Side-chain changes in a minibinder against a DUF2190 protein

The target is a DUF2190 domain-containing protein from Burkholderiaceae.

Target sequence: MAEANSIQMAKVLASPPVKLQPNERNGRSRIMFAQIVWISGQIGDTVYLGRIPAGARITGCWLNTAAGTASSTLAIGLRKASDKTVIDATGLAAATSIASAQKTDTISTGTLTKNGLSYVTQQEVDVYGTLAGAVTPVSPGQAIAVTVDYVSD

Starting binder sequence: SRIEIELDENARLEIFPEPKENGSLILAMNLEMDVVDGDYEEAYEKIEEAREIFEEAYEEFREEYLN

Predicted structure:
Amino acid sequence: MAEANSIQMAKVLASPPVKLQPNERNGRSRIMFAQIVWISGQIGDTVYLGRIPAGARITGCWLNTAAGTASSTLAIGLRKASDKTVIDATGLAAATSIASAQKTDTISTGTLTKNGLSYVTQQEVDVYGTLAGAVTPVSPGQAIAVTVDYVSD
Amino acid sequence: SRIEIELDENARLEIFPEPKENGSLILAMNLEMDVVDGDYEEAYEKIEEAREIFEEAYEEFREEYLN
């Protein structure tokens, strides 16, 4: 395999030397954090929570909510950033109660992340929520926060 | 009425209202940041700083959109 080794050796012996790109072998840990106050949200409404670049590996998702309406839930999903085509409406969280103040680790319920699945984004995506079960309050609304941890190349 | 703030070179914050056609209204904050050297404690401190800014923006939002 003299030709294959010669190509790699030519990179090493070049002047100035050609370096292999370090970012091709390392990921950066990143956080997408969203905080909203949702006034008079209606069943079936969606909310934009943030954007994740292509090639990102999702490693965590947390939902933190103030108390809301009985039976209300929020699902957390992914859609294409480009045209808003839904990838998976529960990708990062199944419908999760937002009726009581609580913090929920949703990664184990998301259809793309449960059972130890390791989801990597195939394009730039929106992270979005879908309200179900009941409306959000009129005044002062409902505070909801979502944290998505990911590794991006 | 979008507010954009760089908390530092590794953290960027946006705050904006999102009125819906059905009459509902969202005041939103998005923060995207690097976790430098795996220091999640520092990252969460930046989240708390962002939440304080958001609460100030929320008070101004209420005056502008709900009055």

All structures and binding effects here are predictions from computed models, not measurements.

The first variant changes lysine 20 to isoleucine, alanine 43 to isoleucine and arginine 51 to valine. Predicted binding is much weaker than for the starting binder, which remains the parent sequence. In the parent, Lys20 hydrogen-bonds to the backbone of target Thr46, Ala43 grazes target Ile31, and Arg51 lies against target Phe33 while hydrogen-bonding to Gln35. The hydrophobic replacements cannot make these side-chain hydrogen bonds, but the variant cannot be placed reliably on the target, and no single change can be blamed.

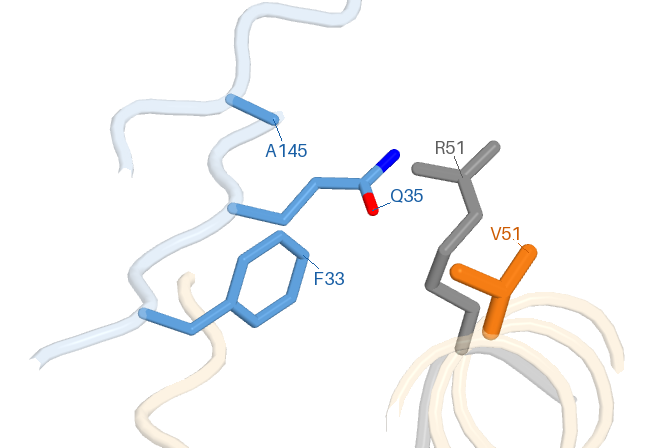
Binder arginine 51 (gray) to valine (orange), with target Phe33, Gln35 and Ala145 in blue. Throughout, dashed lines are the polar contacts of just the one model drawn; a bond that most other predictions lack is treated as absent in the text.

Changing glutamate 32 to aspartate, in the binder's third strand, weakens predicted binding. Glu32 only brushes target Arg30, Ile31 and Arg51, whereas Asp32 forms a salt bridge with Arg30. Further along the strand, however, binder Leu25 loses its packing against target Ile39. The shorter acid may gain its charge pair at a cost to the strand's overall fit.

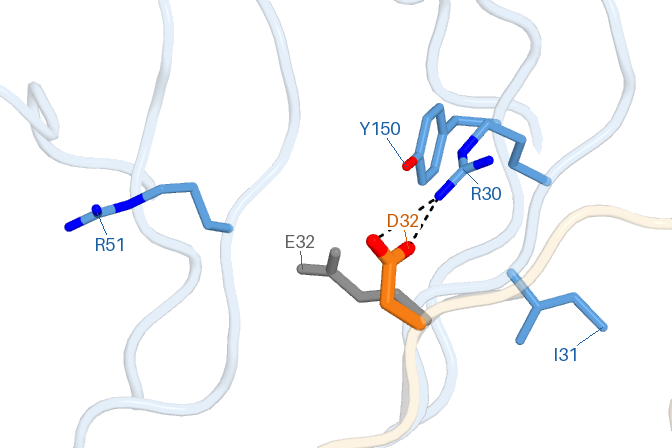
Glutamate 32 to aspartate, beside target Arg30, Ile31, Arg51 and Tyr150.

With asparagine 22 changed to glutamine, predicted binding is much weaker. Asn22 sits in a binder loop and hydrogen-bonds to target Asp45. Gln22 loses that bond and merely skims target Gln42, while binder Phe16 comes away from target Tyr48. Both side chains end in an amide, which suggests that length matters here.

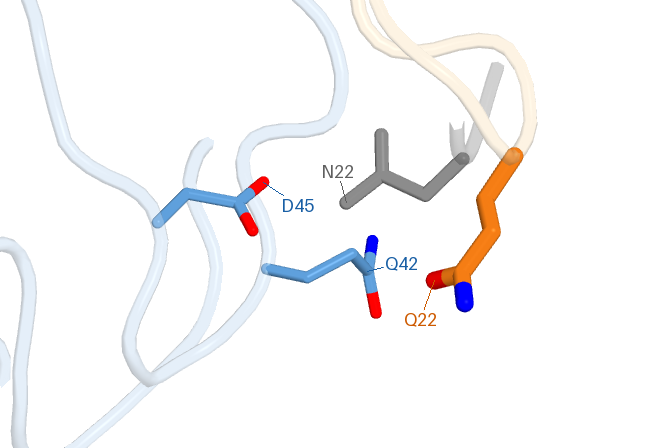
Asparagine 22 to glutamine, near target Gln42 and Asp45.

Changing arginine 51 to glutamine, in the binder's helix, makes predicted binding stronger. Both residues rest on target Phe33 and hydrogen-bond to Gln35, so the contacts do not explain the gain. Possibly a shorter, neutral side chain does the same job with less cost in lost flexibility. This variant becomes the parent sequence.

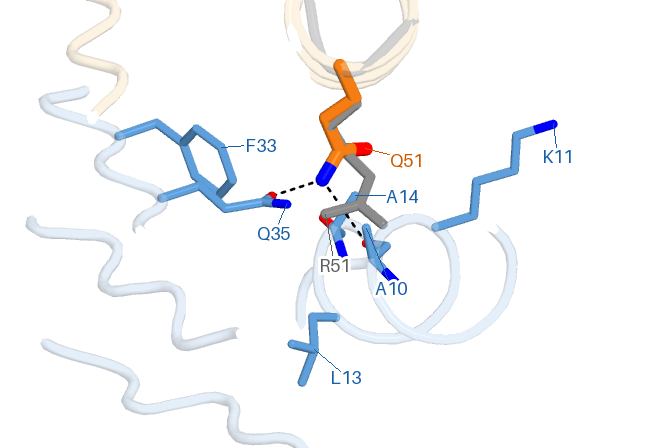
Arginine 51 to glutamine, with the earlier binder overlaid on the new pose, near target Phe33 and Gln35.

The next variant combines alanine 28 to threonine, asparagine 30 to threonine and valine 35 to glutamine, and its predicted binding is much weaker. Thr28 packs against target Ile36, which alanine hardly reached, and Thr30 keeps the hydrogen bond to the backbone of target Leu49. The larger shift is in the loop after the third strand. There Val35 pairs its backbone with target Ser29 and nestles against Ser29, Arg30 and Ile31, but Gln35 lies against target Arg28 instead. Binder Val36 takes over the backbone pairing, and binder Asp34 loses its salt bridge to Arg28. This rearrangement is a plausible cause, though the changes are not separated.

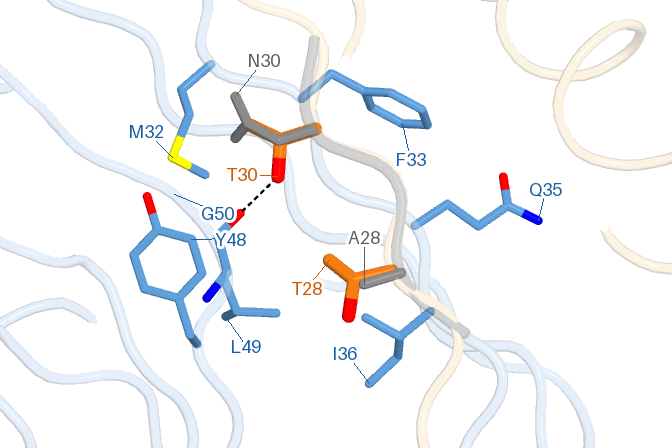
Asparagine 30 to threonine and alanine 28 to threonine, with target Gln35, Ile36 and Leu49.

Predicted binding is weaker when asparagine 30 to serine, glutamate 55 to serine and leucine 66 to phenylalanine are made together. Ser30 preserves the bond to target Leu49, and position 55 has no lasting contact either way. Near the binder's end, Leu66 leans on target Ile39 and Phe66 does not. That loss may contribute, and a hydrogen bond gained between binder Ser24 and target Asp45 does not rescue the variant.

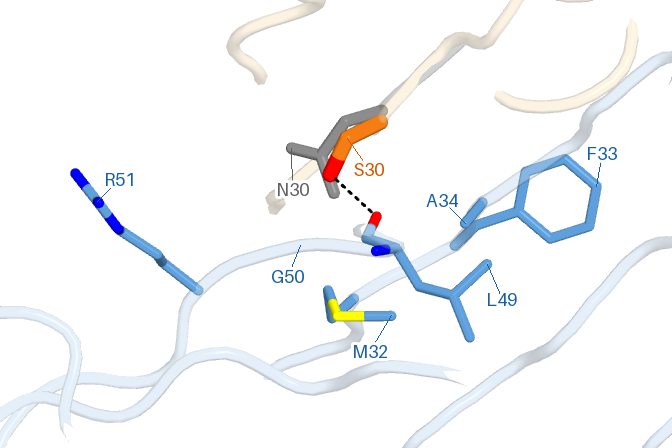
Asparagine 30 to serine, near target Phe33, Leu49 and Gly50.

Serine 24 to lysine, at the start of the third strand, gives much weaker predicted binding. Lys24 keeps serine's contact with target Ser40, reaches Gln42 and forms a salt bridge with Asp45. Meanwhile, binder Asn22 loses its hydrogen bond to Asp45, and binder Tyr58 loses its bond to the backbone of target Pro140. The long side chain seems to displace interactions worth more than those it adds.

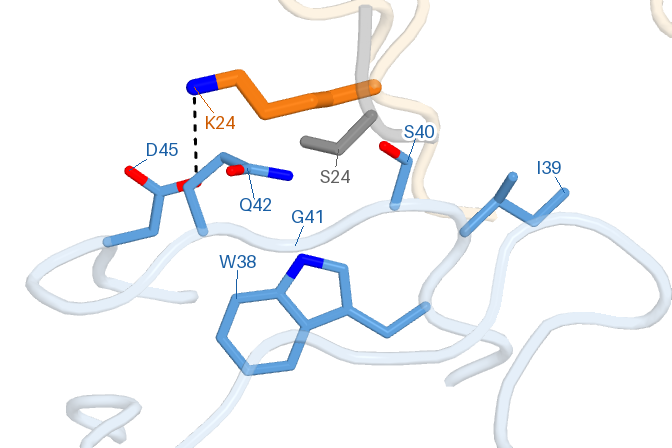
Serine 24 to lysine, among target Ser40, Gln42 and Asp45.

When valine 35 is changed to serine, predicted binding is much weaker. The backbone bond to target Ser29 survives, as does packing against Ser29 and Ile31, but contact with Arg30 goes. Elsewhere the binder picks up contacts with target Met9 and Asn5. A small polar group probably covers the hydrophobic Ile31 less well than valine's branched hydrocarbon does.

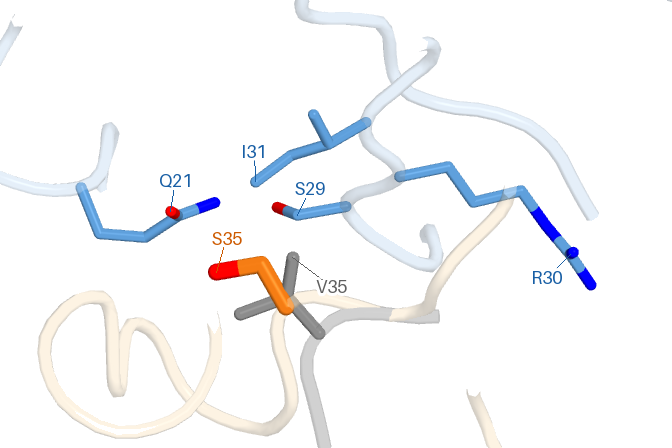
Valine 35 to serine, beside target Ser29, Arg30 and Ile31.

A change of asparagine 22 to glutamate weakens predicted binding. The hydrogen bond to target Asp45 disappears, and Glu22 finds no stable partner. Glutamate is as long as the glutamine tried earlier, and its negative carboxylate cannot ordinarily donate a hydrogen bond to aspartate. Both results point to a need for a short donor.

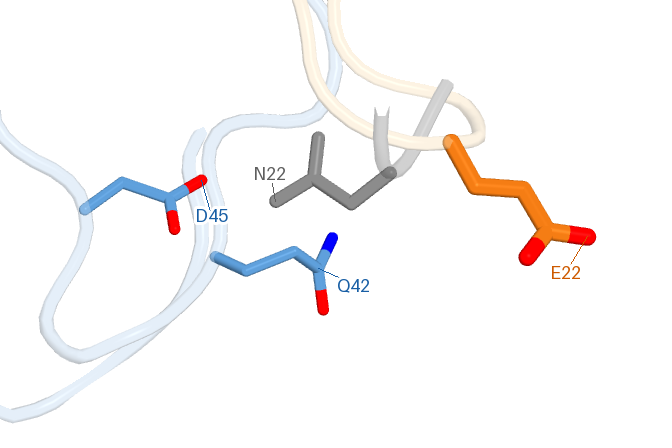
Asparagine 22 to glutamate, near target Gln42 and Asp45.

Changing leucine 25 to serine leaves predicted binding about the same, and the parent sequence keeps leucine. Either residue lies against target Ile39 and forms a backbone hydrogen bond with it. This third-strand position appears to contribute mainly through its backbone, with little need for a large hydrophobic side chain.

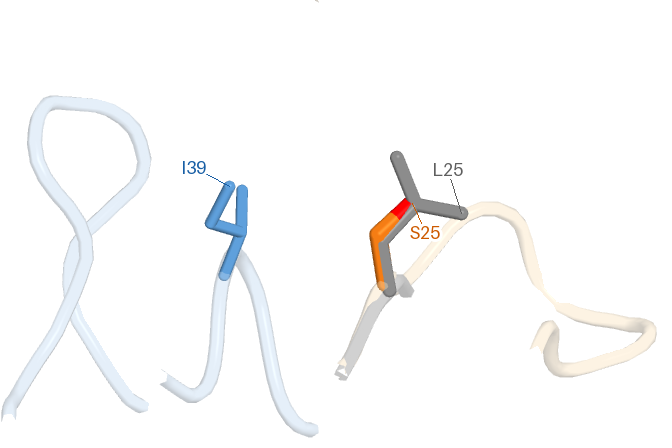
Leucine 25 to serine, next to target Ile39.

For serine 24 to leucine, predicted binding is much weaker. Leu24 gives up the contact with target Ser40 without settling anywhere else, and binder Asn22 again loses target Asp45. Since a charged and a hydrophobic replacement both do this, bulk is the likely problem.

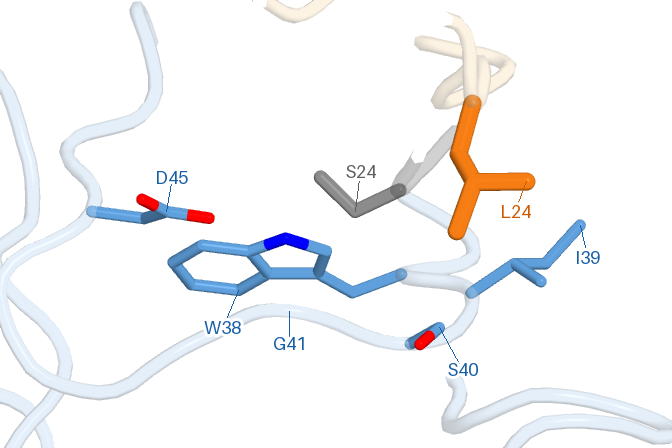
Serine 24 to leucine, with target Trp38, Ser40 and Asp45.

Another variant carries glutamate 18 to aspartate, alanine 28 to glutamate and phenylalanine 54 to arginine. Its predicted binding is much weaker. In the parent sequence, Glu18 lightly touches target Tyr48, Ala28 just meets target Gln35 and Ile36, and Phe54 covers Gln35, Ile36 and Val37. New charges may be poorly tolerated over this largely nonpolar patch, but the model gives no dependable arrangement of the complex in which to check that.

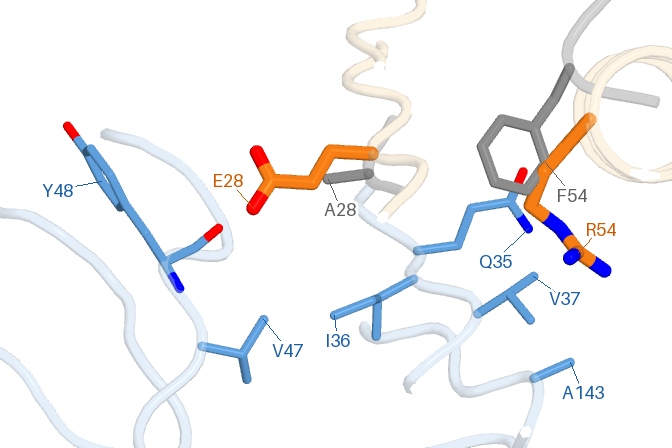
Phenylalanine 54 to arginine and alanine 28 to glutamate, with target Gln35, Ile36 and Val37.

Valine 35 to phenylalanine makes predicted binding much weaker. Phe35 retains the backbone bond to target Ser29 and touches Ile31, but no longer packs against Ser29 or Arg30. Binder Tyr40 also loses Ile31, although binder Ser24 and Asp34 gain contacts. Taken with the serine result, this suggests a site that needs a compact shape as well as hydrophobic character.

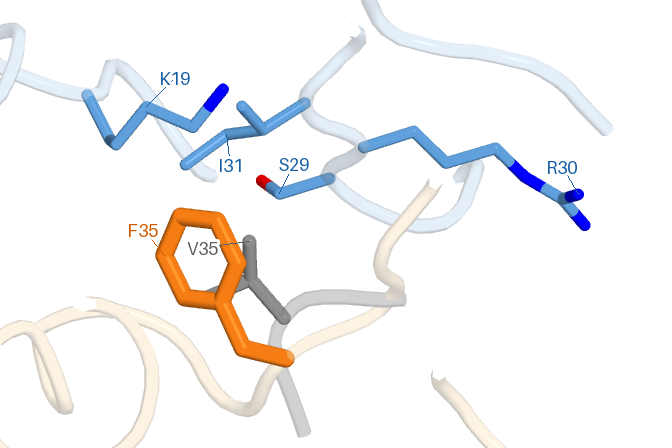
Valine 35 to phenylalanine, beside target Ser29, Arg30 and Ile31.

With leucine 25 changed to proline, predicted binding is weaker. Both the backbone bond and the packing with target Ile39 vanish, along with the bond from binder Asn22 to target Asp45. Proline has no backbone amide hydrogen and fits poorly in a strand, which would explain why it disrupts a pairing that serine preserves.

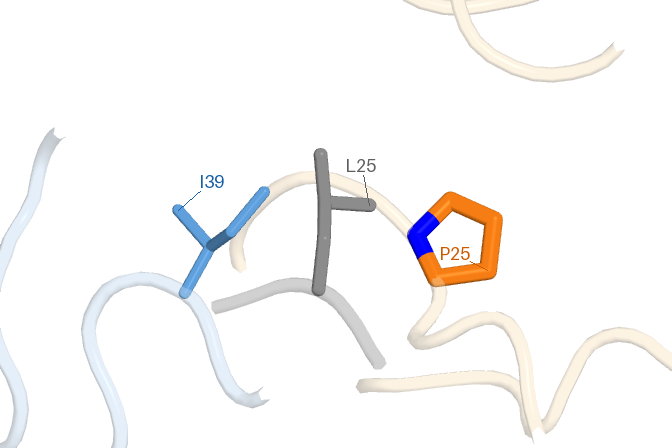
Leucine 25 to proline, next to target Ile39.

Phenylalanine 16 to tryptophan, in the binder's second strand, gives stronger predicted binding. Each ring rests against target Tyr48, so the partner is unchanged. The larger indole probably offers that tyrosine a broader aromatic surface. Trp16 joins Gln51 in the parent sequence.

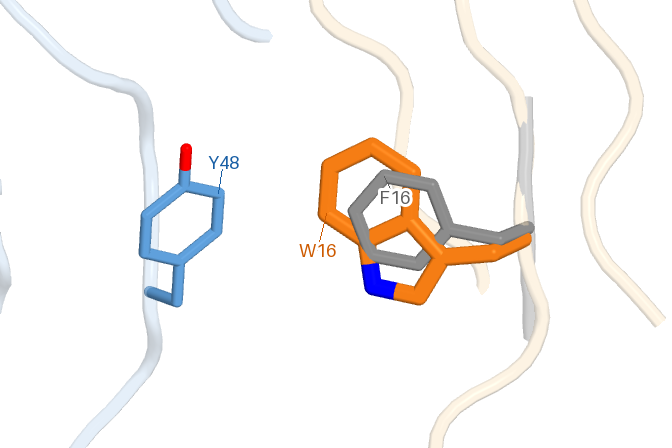
Phenylalanine 16 to tryptophan, beside target Tyr48.

Predicted binding is essentially unchanged by lysine 20 to glycine. The lysine's hydrogen bond to the backbone of target Thr46 is lost, but binder Glu21 supplies one instead, while coming close to the like-charged target Asp45. Binder Ser24 also slips off target Ser40. Compensation by the neighbor may hide the cost of removing the side chain. The change is not kept.

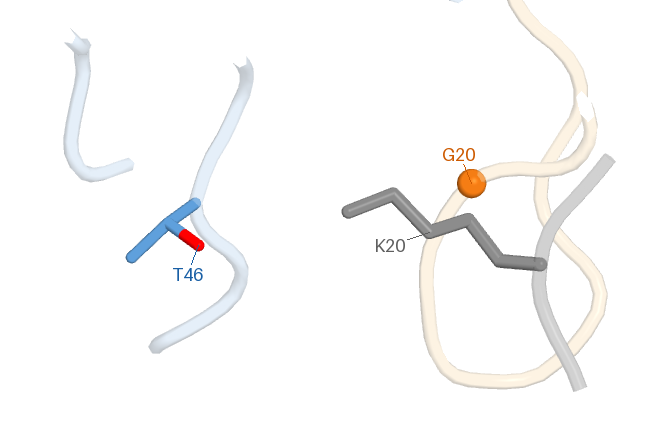
Lysine 20 to glycine, near target Thr46.

Changing tyrosine 44 to phenylalanine, in the helix, makes little difference to predicted binding. Tyr44 only skirts target Ala14, Pro16 and Pro17, whereas Phe44 settles against Pro17. Binder Tyr40 gains contact with target Val18, and binder Ser24 loses target Ser40. These exchanges seem to balance, and tyrosine stays in the parent sequence.

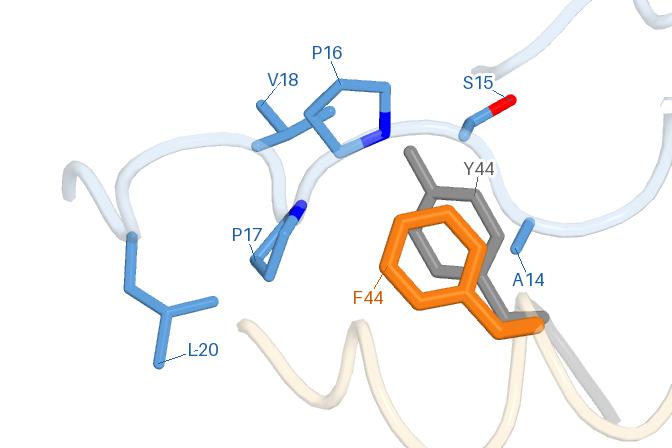
Tyrosine 44 to phenylalanine, with target Ala14, Pro16, Pro17 and Val18.

After a change of phenylalanine 54 to histidine, predicted binding is about level with the parent sequence. His54 still lies over target Gln35 and Ile36, adding a hydrogen bond to Gln35 and contact with Met9. It gives up Val37, and binder Phe61 leaves target Ile39. The polar ring apparently trades hydrophobic contact for hydrogen bonding with no net benefit, and Phe54 is retained.

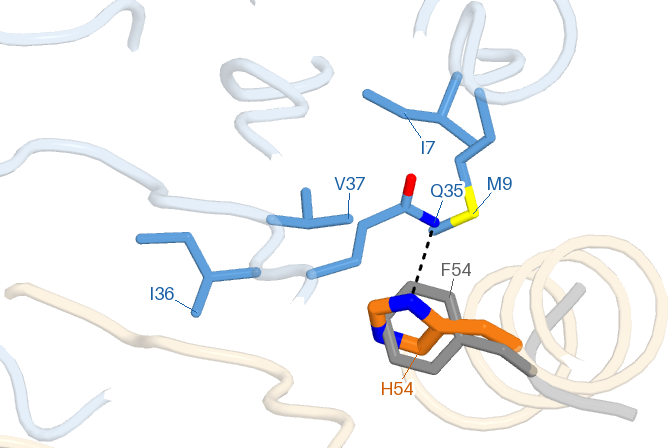
Phenylalanine 54 to histidine, among target Met9, Gln35, Ile36 and Val37.

Combining proline 19 to valine, lysine 20 to arginine and glutamate 48 to proline makes predicted binding stronger. Arg20 keeps the bond to the backbone of target Thr46, and positions 19 and 48 have no persistent target contact before or after. In the helix, binder Tyr40 gains a hydrogen bond to target Ser29, Tyr44 comes to rest on target Ile31, and Gln51 leaves target Phe33. Removing a proline from a strand and placing one in the helix may adjust how the binder sits, but no individual change can be credited. All three are carried forward.

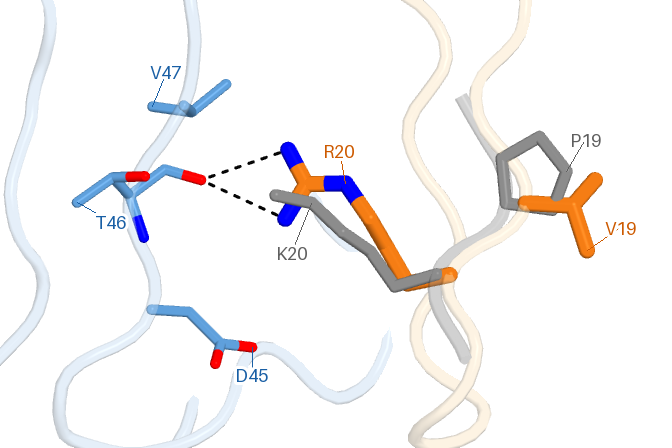
Lysine 20 to arginine and proline 19 to valine, near target Asp45, Thr46 and Val47.

This last variant is the best design overall. It carries Trp16, Val19, Arg20, Pro48 and Gln51, its interface is modelled with confidence, and its predicted binding is much stronger than that of the starting binder.

Final binder sequence: SRIEIELDENARLEIWPEVRENGSLILAMNLEMDVVDGDYEEAYEKIPEAQEIFEEAYEEFREEYLN

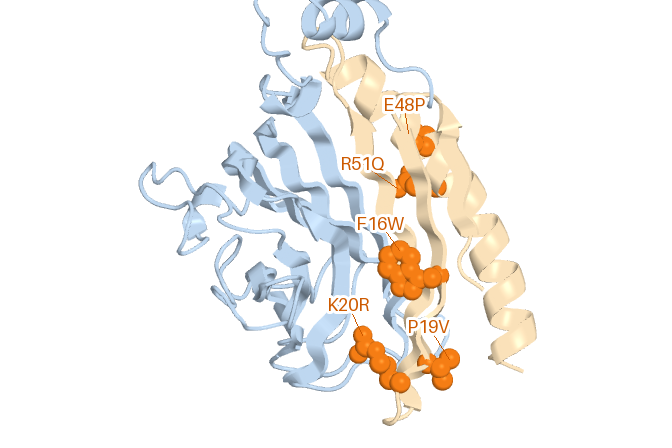
The final complex, with the target pale blue, the binder pale orange and side chains that differ from the start as orange spheres.

The predictions favor a binder that pairs a strand with the target's strand from Ser29 to Ile39, using the backbones of binder residues 25, 27, 29, 31, 33 and 35. Hydrophobic side chains line this pairing: binder Ile26 meets target Ile36, Trp38 and Val47, binder Met29 and Leu31 meet target Phe33, and binder Met33 meets target Ile31. The helix covers the same stretch with Tyr40, Tyr44, Ile47, Phe54 and Tyr58. Among the residues tried, the preferred ones are a compact, hydrophobic valine at binder position 35, a broad tryptophan ring at 16 against target Tyr48, and a neutral glutamine at 51 facing target Gln35.

Among polar contacts, the models favor binder Asn22 as a short donor to target Asp45, with a small residue at 24; every variant that loses this bond has weaker predicted binding. In the final model, binder Glu32 and Asp34 also pair with target Arg30. There is room for glycine at binder position 20, serine at 25, phenylalanine at 44 or histidine at 54. The predictions argue against longer side chains at 22, bulk at 24, proline at 25, a shorter acid at 32, and polar or oversized residues at 35, even when the change brings a new contact.